Student: A tryptophan sits on a strand at the heart of this site, on a NIPSNAP domain-containing protein from a marine sediment metagenome. The binder is a nanobody, and numbering is sequential along each chain, not by an antibody scheme.

Target: MVVYMLTVWYPFNKAQEVTNIVSKYTTFPDFITKWRVFGTAAGKKGVKSYNLIYVQDDKTAEATAYIVRLQQEFTDAVDGYTYKVEILLSMSDMQKAQAVKL

Starting nanobody: QVQLVESGGGSVQAGGSLRLSCAASGTLSSFSNVGWFRQAPGKEREGVAALHLLSGKPYYADSVKGRFTVSLDNAKNTVYLQMNSLKPEDTALYYCAAADNLFSSINKTNWYDYWGQGTQVTVSA

Predicted complex (target, then binder):
């Protein structure tokens, strides 16, 4: 299982526009197995949201394309919307990396 | 801790109606999504309807669209599922579920964190 951190920022006064886009998506691909969202106020940057996205191991290419494509709808429609995508390593992943010979 | 309790299940003949209720012990406004799911014997649990609480937008599975209506009564802290024109294939154990998730998804049961015990709906031919 692969975990992405999608970090999102948008102005406070754009929250309704973000919600309107979110409400359009009611089904998700099988390779996205879970999506957890947490938000906070980030001062002048507005809303900051942390998105933990759980993906099937062999589907990282598809998941990356899907996540970026979905974020493009927000960046195109919502002024001041920005994001960052990161792959998170589990302790198991870190152990596997230590076993890799260069 | 939030507890969800379904009620309103029972037996009805085809073409009949039932209204299911989902009462929460905590405030439903603490969640972004409430959904109705059902499971027939030998089948996987499937999404029936959901309500995205931030937008007020309901969603329905194609199999129930036009026959079922999900609604919220904030004063009673209760979500309803009005089921009309019931068919034998609607027979199942019906669950309400809640999530603190930005997205509402009727095809992702594991996206919901809190579940009731379920209420049985039986539709006879």
């Amino acid at each position: 299982m692969v975990v992405y951190m999608l970090t999102v920022w948008y102005p406070f006064n754009k929250a309704q526009e973000v919600t309107n886009i979110v409400s359009k998506y009611t089904t998700f691909p099988d390779f996205i197995t879970k999506w957890r969202v947490f938000g906070t106020a980030a001062g002048k940057k507005g809303v900051k949201s942390y998105n933990l996205i759980y993906v099937q191991d062999d589907k990282t290419a598809e998941a990356t394309a899907y996540i970026v494509r979905l974020q493009q709808e927000f960046t195109d429609a919502v002024d001041g919307y920005t994001y960052k995508v990161e792959i998170l390593l589990s302790m198991s992943d870190m152990q596997k990396a230590q076993a890799v010979k260069l | 801790q939030v507890q969800l309790v379904e009620s309103g299940g029972g037996s009805v003949q085809a073409g009949g109606s039932l209204r299911l209720s989902c009462a929460a012990s905590g405030t439903l406004s603490s969640f972004s999504n409430v959904g109705w799911f059902r499971q027939a014997p030998g089948k996987e649990r499937e999404g029936v309807a959901a309500l995205h609480l931030l937008s007020g937008k309901p969603y329905y599975a194609d199999s129930v669209k036009g026959r079922f209506t999900v609604s919220l009564d904030n004063a009673k802290n209760t979500v309803y599922l009005q089921m009309n024109s019931l068919k034998p294939e609607d027979t199942a154990l019906y669950y309400c579920a809640a999530a603190d998730n930005l997205f509402s998804s009727i095809n992702k049961t594991n996206w919901y964190d809190y579940w009731g015990q379920g209420t049985q709906v039986t539709v006879s031919a």

Tutor: That is the target's Trp35. The binder's CDR3 loop rests Phe103 and Trp111 against it and against target Phe28, while CDR2 reaches the helix carrying target Ser23. All structures and binding effects here are computed estimates, untested by experiment.

Student: Each edit changes the reference, the best nanobody so far. Is binding preserved with asparagine 110 to serine, in CDR3?

Tutor: Preserved and improved, by prediction. Asn110 hydrogen-bonds to the backbone of target Thr33, whereas serine only grazes Thr33 and Lys34. Some contacts elsewhere go, but binder Lys108 gains a salt bridge to target Asp30, and binder Asp113 to target Lys34. The smaller residue may let the loop settle. This becomes the reference.

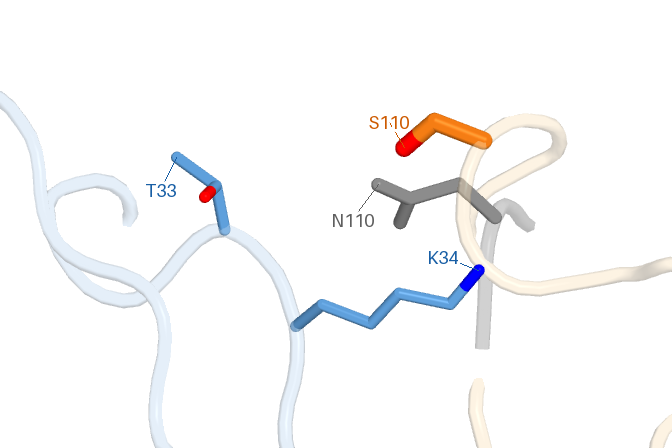
Asparagine 110 to serine beside target Thr33 and Lys34, with the old side chain gray, the new orange and target residues blue. These views use one predicted model apiece and draw its polar contacts as dashes; some don't hold up in repeat predictions, and the text doesn't count them.

Student: Up, down or flat: how does phenylalanine 103 to methionine affect binding?

Tutor: Far down, as modeled. Phe103 nestles among target Val22, Phe28, Trp35 and Val37, and their mostly greasy surface suits its ring. Methionine is hydrophobic too, yet yields no reliable placement, so flat, rigid shape probably matters.

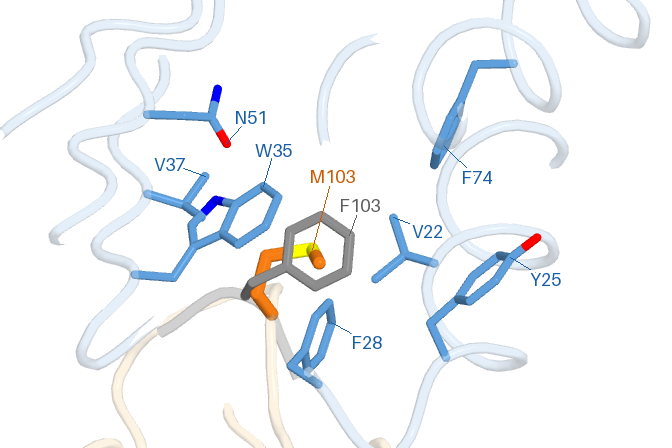
Phenylalanine 103 to methionine among target Val22, Phe28, Trp35 and Val37.

Student: How does tyrosine 59 to asparagine, with aspartate 113 to asparagine, change binding?

Tutor: It severely erodes predicted binding. Tyr59, in CDR2, only brushes target Thr26 and Thr27, but Asp113, in CDR3, forms salt bridges with target Lys34 and Arg36. The variant has no dependable bound structure. Lost charge is a plausible cause, though the pair can't be separated.

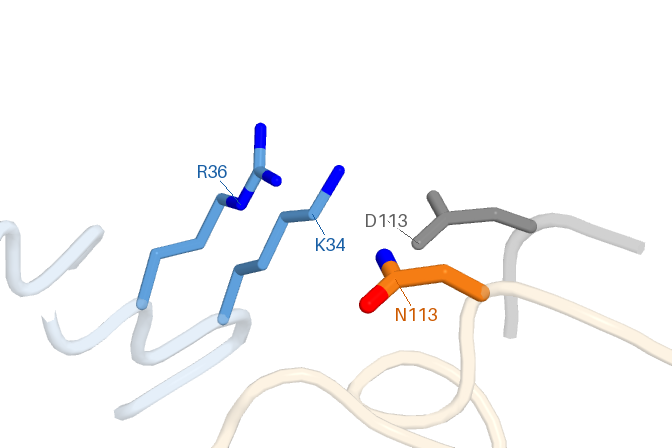
Aspartate 113 to asparagine near target Lys34 and Arg36.

Student: Which way does affinity shift with tyrosine 59 to tryptophan plus serine 104 to asparagine?

Tutor: Neither way; predicted affinity is about unchanged. Trp59 finds no lasting contact. Ser104 hydrogen-bonds to the backbone of target Tyr25, while asparagine only skims Tyr25 through Phe28. Binder Asn101 gains a bond to the backbone of target Val37 as Phe103 loses touch with that residue, so the changes may cancel. The reference stays.

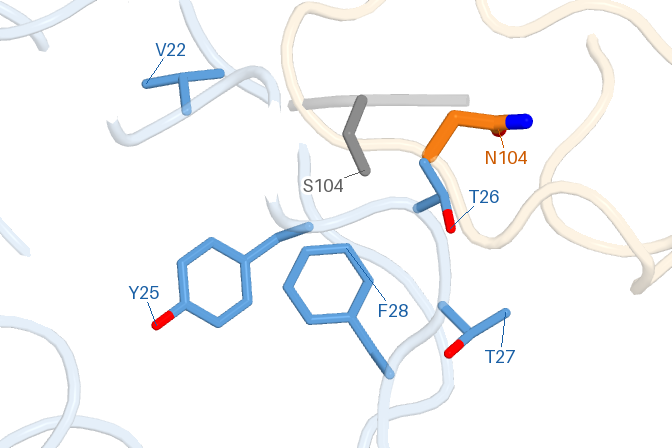
Serine 104 to asparagine alongside target Tyr25 through Phe28.

Student: Would aspartate 113 to tryptophan help or hurt?

Tutor: Hurt, badly, in the prediction. A bulky neutral ring can't replace the salt bridges to target Lys34 and Arg36, which likely explains why no convincing complex emerges.

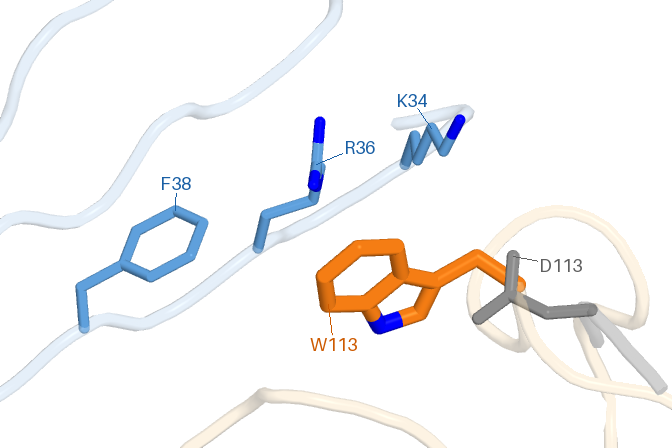
Aspartate 113 to tryptophan near target Lys34, Arg36 and Phe38.

Student: Is binding preserved with phenylalanine 103 to aspartate?

Tutor: No, it's predicted to be greatly reduced, and the binder's position is uncertain. A short, charged group replaces the ring against target Val22, Phe28 and Trp35. Burying charge there would probably be costly.

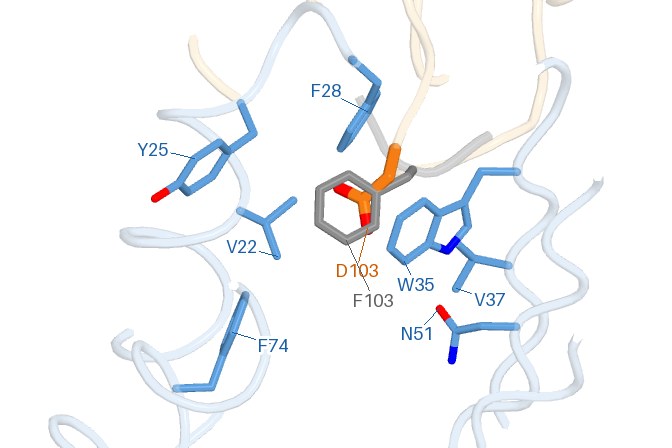
Phenylalanine 103 to aspartate among target Val22, Phe28, Trp35 and Val37.

Student: Up, down or flat for serine 55 to asparagine with phenylalanine 103 to leucine?

Tutor: Down, as computed, with no trustworthy arrangement. Ser55, in CDR2, lies against target Ser23, where asparagine needs more room. Leucine keeps position 103 greasy but lacks the ring that meets target Phe28 and Trp35. Either edit could be responsible.

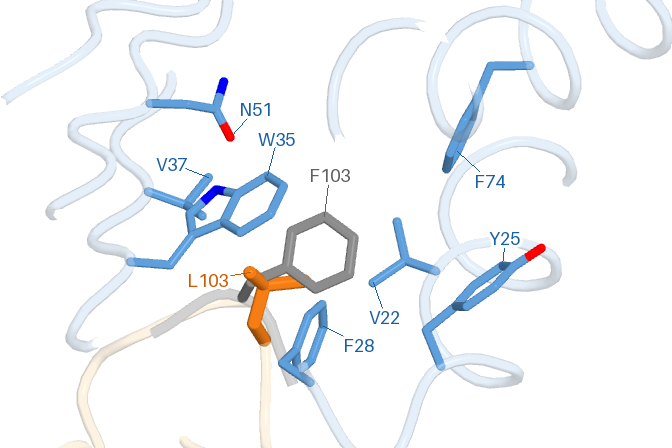
Phenylalanine 103 to leucine facing target Val22, Phe28 and Trp35.

Student: What does aspartate 100 to glutamate, with serine 105 to lysine, do to binding?

Tutor: It sharply erodes modeled binding. Asp100 has a backbone hydrogen bond with target Arg36, and Ser105 lightly touches target Thr26 and Thr27. Longer side chains might disturb CDR3, but without a credible complex the cause stays open.

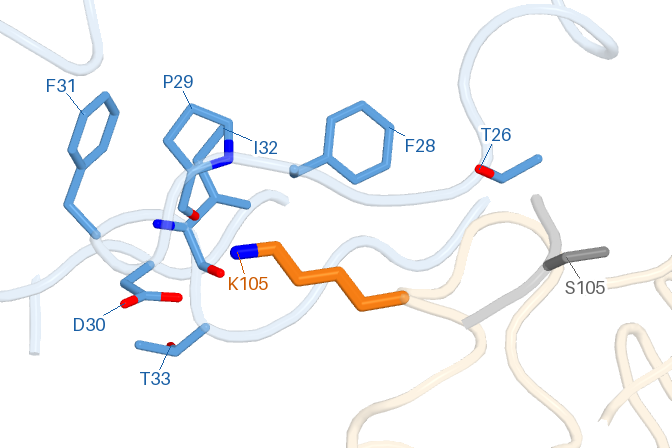
Serine 105 to lysine, laid onto the earlier design's pose, near target Thr26 and Phe28 through Thr33.

Student: In which direction does serine 55 to tyrosine shift affinity?

Tutor: Downward; predicted affinity drops steeply, and no clear binding mode remains. Serine fits against target Ser23, and a large ring may have no room beside that helix.

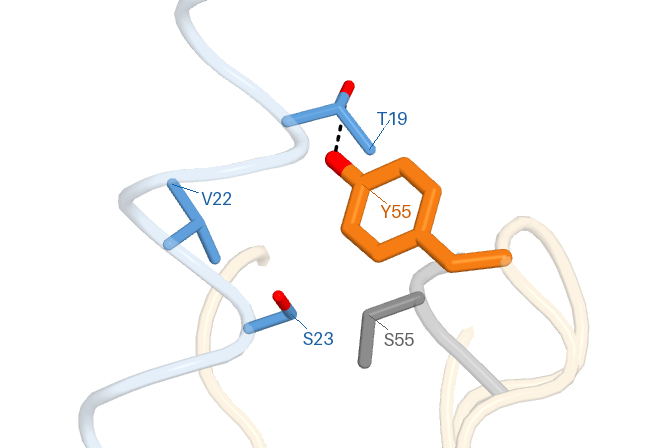
Serine 55 to tyrosine beside target Thr19, Val22 and Ser23.

Student: Would serine 55 to alanine plus leucine 102 to aspartate help or hurt?

Tutor: Hurt, by prediction, leaving the placement unresolved. Alanine removes a hydroxyl beside target Ser23. Leu102 only skirts the target strand from Lys34 to Val37, and aspartate's charge might sit poorly near Trp35 and Val37. Neither edit can be singled out.

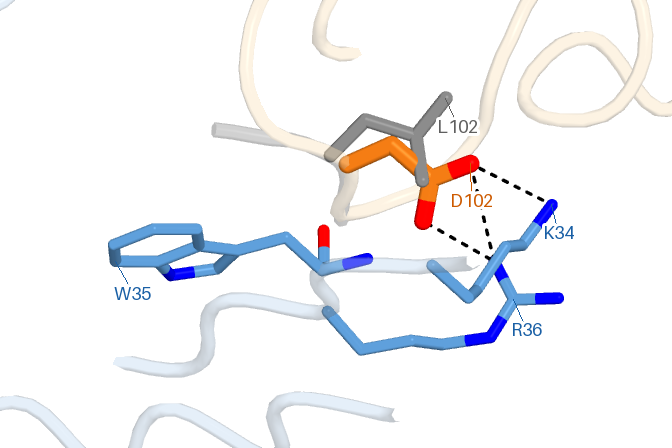
Leucine 102 to aspartate near target Lys34, Trp35 and Arg36.

Student: Is binding preserved with asparagine 101 to valine and serine 104 to threonine?

Tutor: No, modeled binding is much reduced, with no firm placement. Asn101 pairs backbone to backbone with target Val37 and touches Phe38, while Ser104 bonds to the backbone of target Tyr25. Both replacements branch close to the main chain, which could restrict the loop's shape.

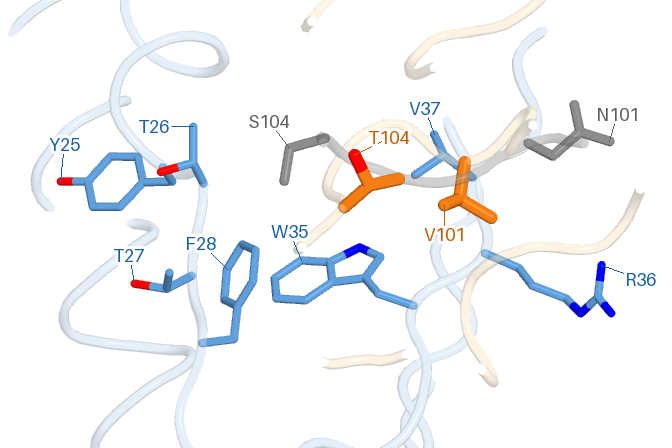
Asparagine 101 to valine and serine 104 to threonine near target Tyr25 through Phe28 and Trp35 through Val37.

Student: Up, down or flat for aspartate 113 to glutamate?

Tutor: Far down, in the prediction. Glutamate keeps the charge that pairs with target Lys34 and Arg36, yet gives no reliable complex. Charge alone seems insufficient; aspartate's shorter reach probably matters too.

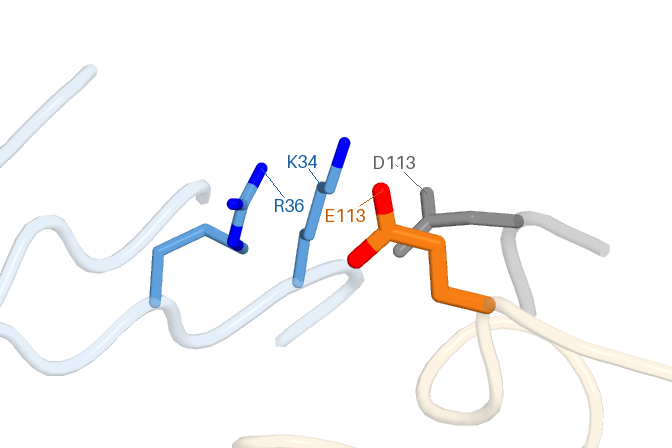
Aspartate 113 to glutamate near target Lys34 and Arg36.

Student: How does leucine 54 to valine, with serine 110 to tyrosine, change binding?

Tutor: It heavily erodes expected binding, and the modeled arrangement is doubtful. Leu54, in CDR2, just reaches target Thr19, and Ser110 grazes target Thr33 and Lys34. Such light contacts explain little, though tyrosine may crowd the spot where shrinking the side chain appeared to help.

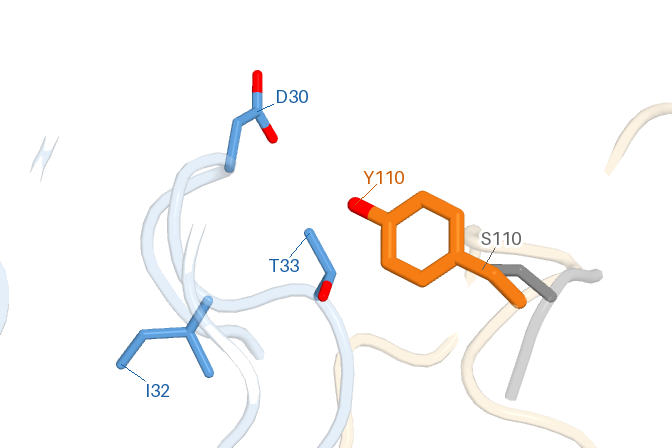
Serine 110 to tyrosine near target Asp30, Ile32 and Thr33.

Student: Which way does affinity move with serine 55 to asparagine and tryptophan 111 to tyrosine?

Tutor: Downward; computed affinity falls a long way, with no settled complex. Trp111 spreads across target Phe28 and Ile32 through Trp35 and hydrogen-bonds to the Thr33 backbone, a span tyrosine may not cover. But Asn55, beside target Ser23, also appears in an earlier weakened variant, so it may contribute.

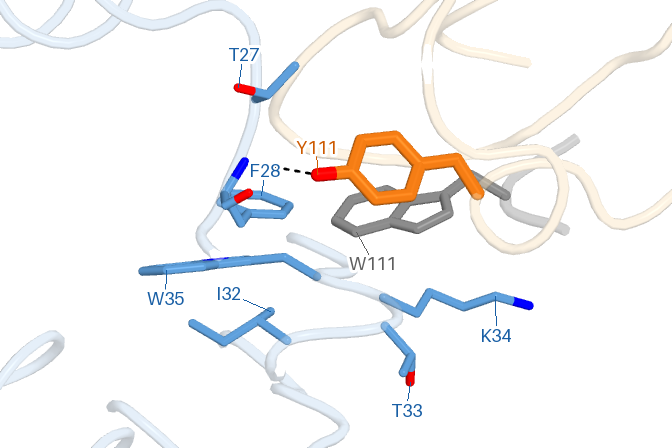
Tryptophan 111 to tyrosine against target Phe28 and Ile32 through Trp35.

Student: Would serine 105 to aspartate help or hurt?

Tutor: Help, by prediction. Serine only brushes target Thr26 and Thr27, while aspartate settles against both and Phe28, hydrogen-bonding to the Phe28 backbone. A short hydrogen-bond acceptor seems to suit this target loop. Despite some lost contacts, binder Phe31 now reaches target Gly39, and binder Asp100 pairs with the backbone of target Val37. This becomes the reference, keeping Ser110.

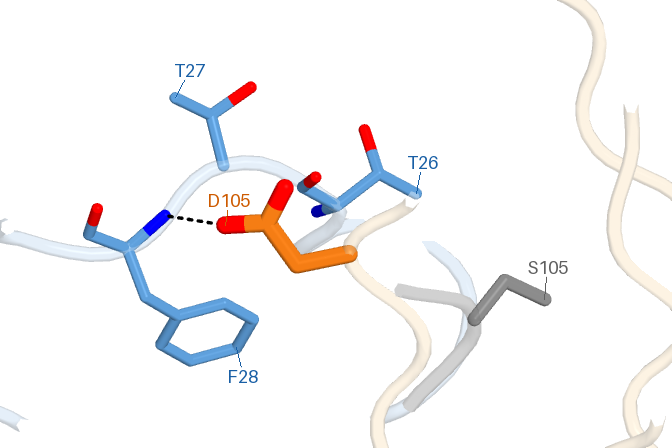
Serine 105 to aspartate beside target Thr26, Thr27 and Phe28, with the old binder laid onto the new pose.

Student: Is binding preserved with histidine 52 to arginine and asparagine 101 to serine?

Tutor: Preserved and improved, as modeled. His52, in CDR2, hardly reaches target Thr19 and Val22; the longer arginine lies against target Ser23 and hydrogen-bonds to its backbone. Ser101 keeps the bond Asn101 now makes to the backbone of target Trp35, but sheds its packing against Trp35 and Val37, and binder Leu102 moves onto Val37. The edits share the credit, and both join the reference.

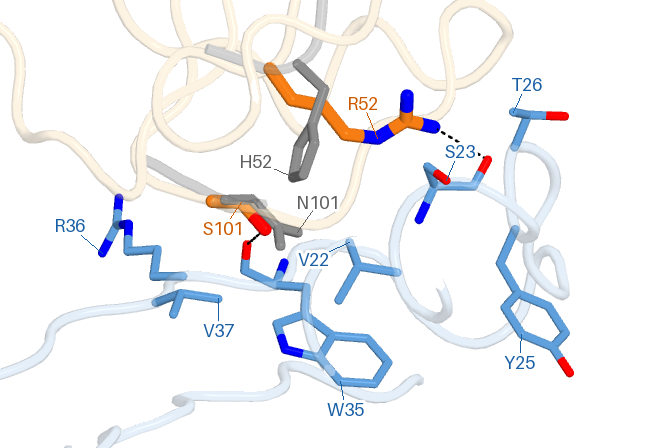
Histidine 52 to arginine and asparagine 101 to serine near target Val22, Ser23 and Trp35 through Val37.

Student: Up, down or flat for aspartate 100 to serine?

Tutor: Far down, by prediction. Asp100 pairs with the backbone of target Val37 and leans on Phe38, while serine holds no steady contact. Binder Phe31 also leaves both residues, and Arg52 loses its packing against target Ser23. Serine has the same backbone atoms, so aspartate's side chain probably helps position the loop.

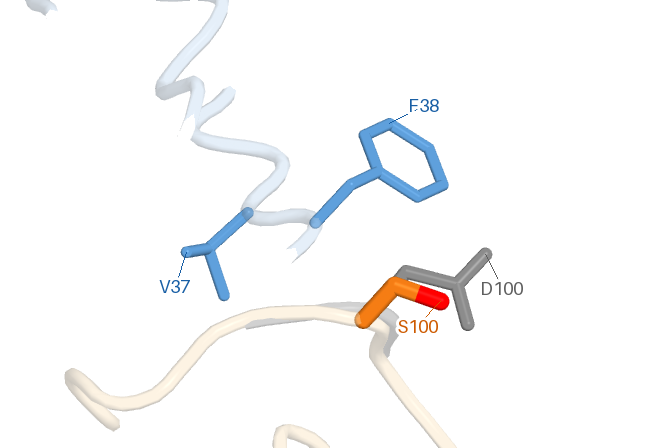
Aspartate 100 to serine near target Val37 and Phe38.

Student: Which design comes out best?

Tutor: The reference carrying Arg52, Ser101, Asp105 and Ser110. Its predicted binding is far better than the start's, though the modeled interface is only moderately certain.

Final nanobody: QVQLVESGGGSVQAGGSLRLSCAASGTLSSFSNVGWFRQAPGKEREGVAALRLLSGKPYYADSVKGRFTVSLDNAKNTVYLQMNSLKPEDTALYYCAAADSLFSDINKTSWYDYWGQGTQVTVSA

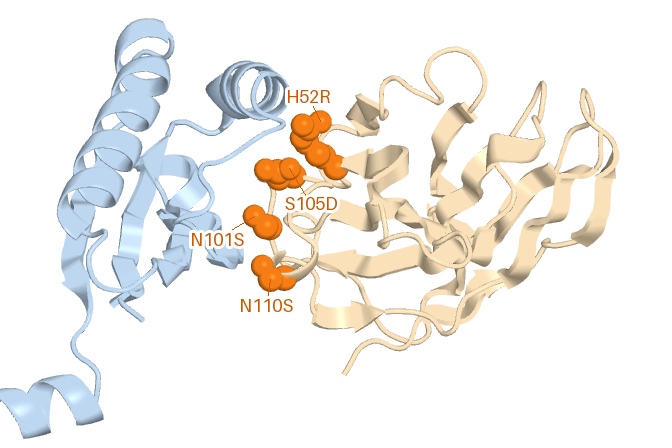
The final complex, target pale blue and binder pale orange, with side chains that differ from the start as orange spheres.

Student: What does this target want from a binder?

Tutor: The predictions favor an aromatic core in CDR3: Phe103 among target Val22, Phe28, Trp35, Val37 and Phe74, with Trp111 covering target Phe28 and Ile32 through Trp35. Around it they favor aspartates, at 100 along target Val37 and Phe38, at 105 by the backbone of target Phe28, and at 113 by target Lys34 and Arg36. Binder Lys108 complements target Asp30. Serine suits 110, and Arg52 with Ser101 is favored as a pair, both bonding to target backbone.

They argue against losing the ring at 103, shrinking Asp100, putting a large ring at 55, or replacing Asp113, even with glutamate. Bulk at 110, lysine at 105 and a smaller ring at 111 are also suspect, though each appears only alongside another edit.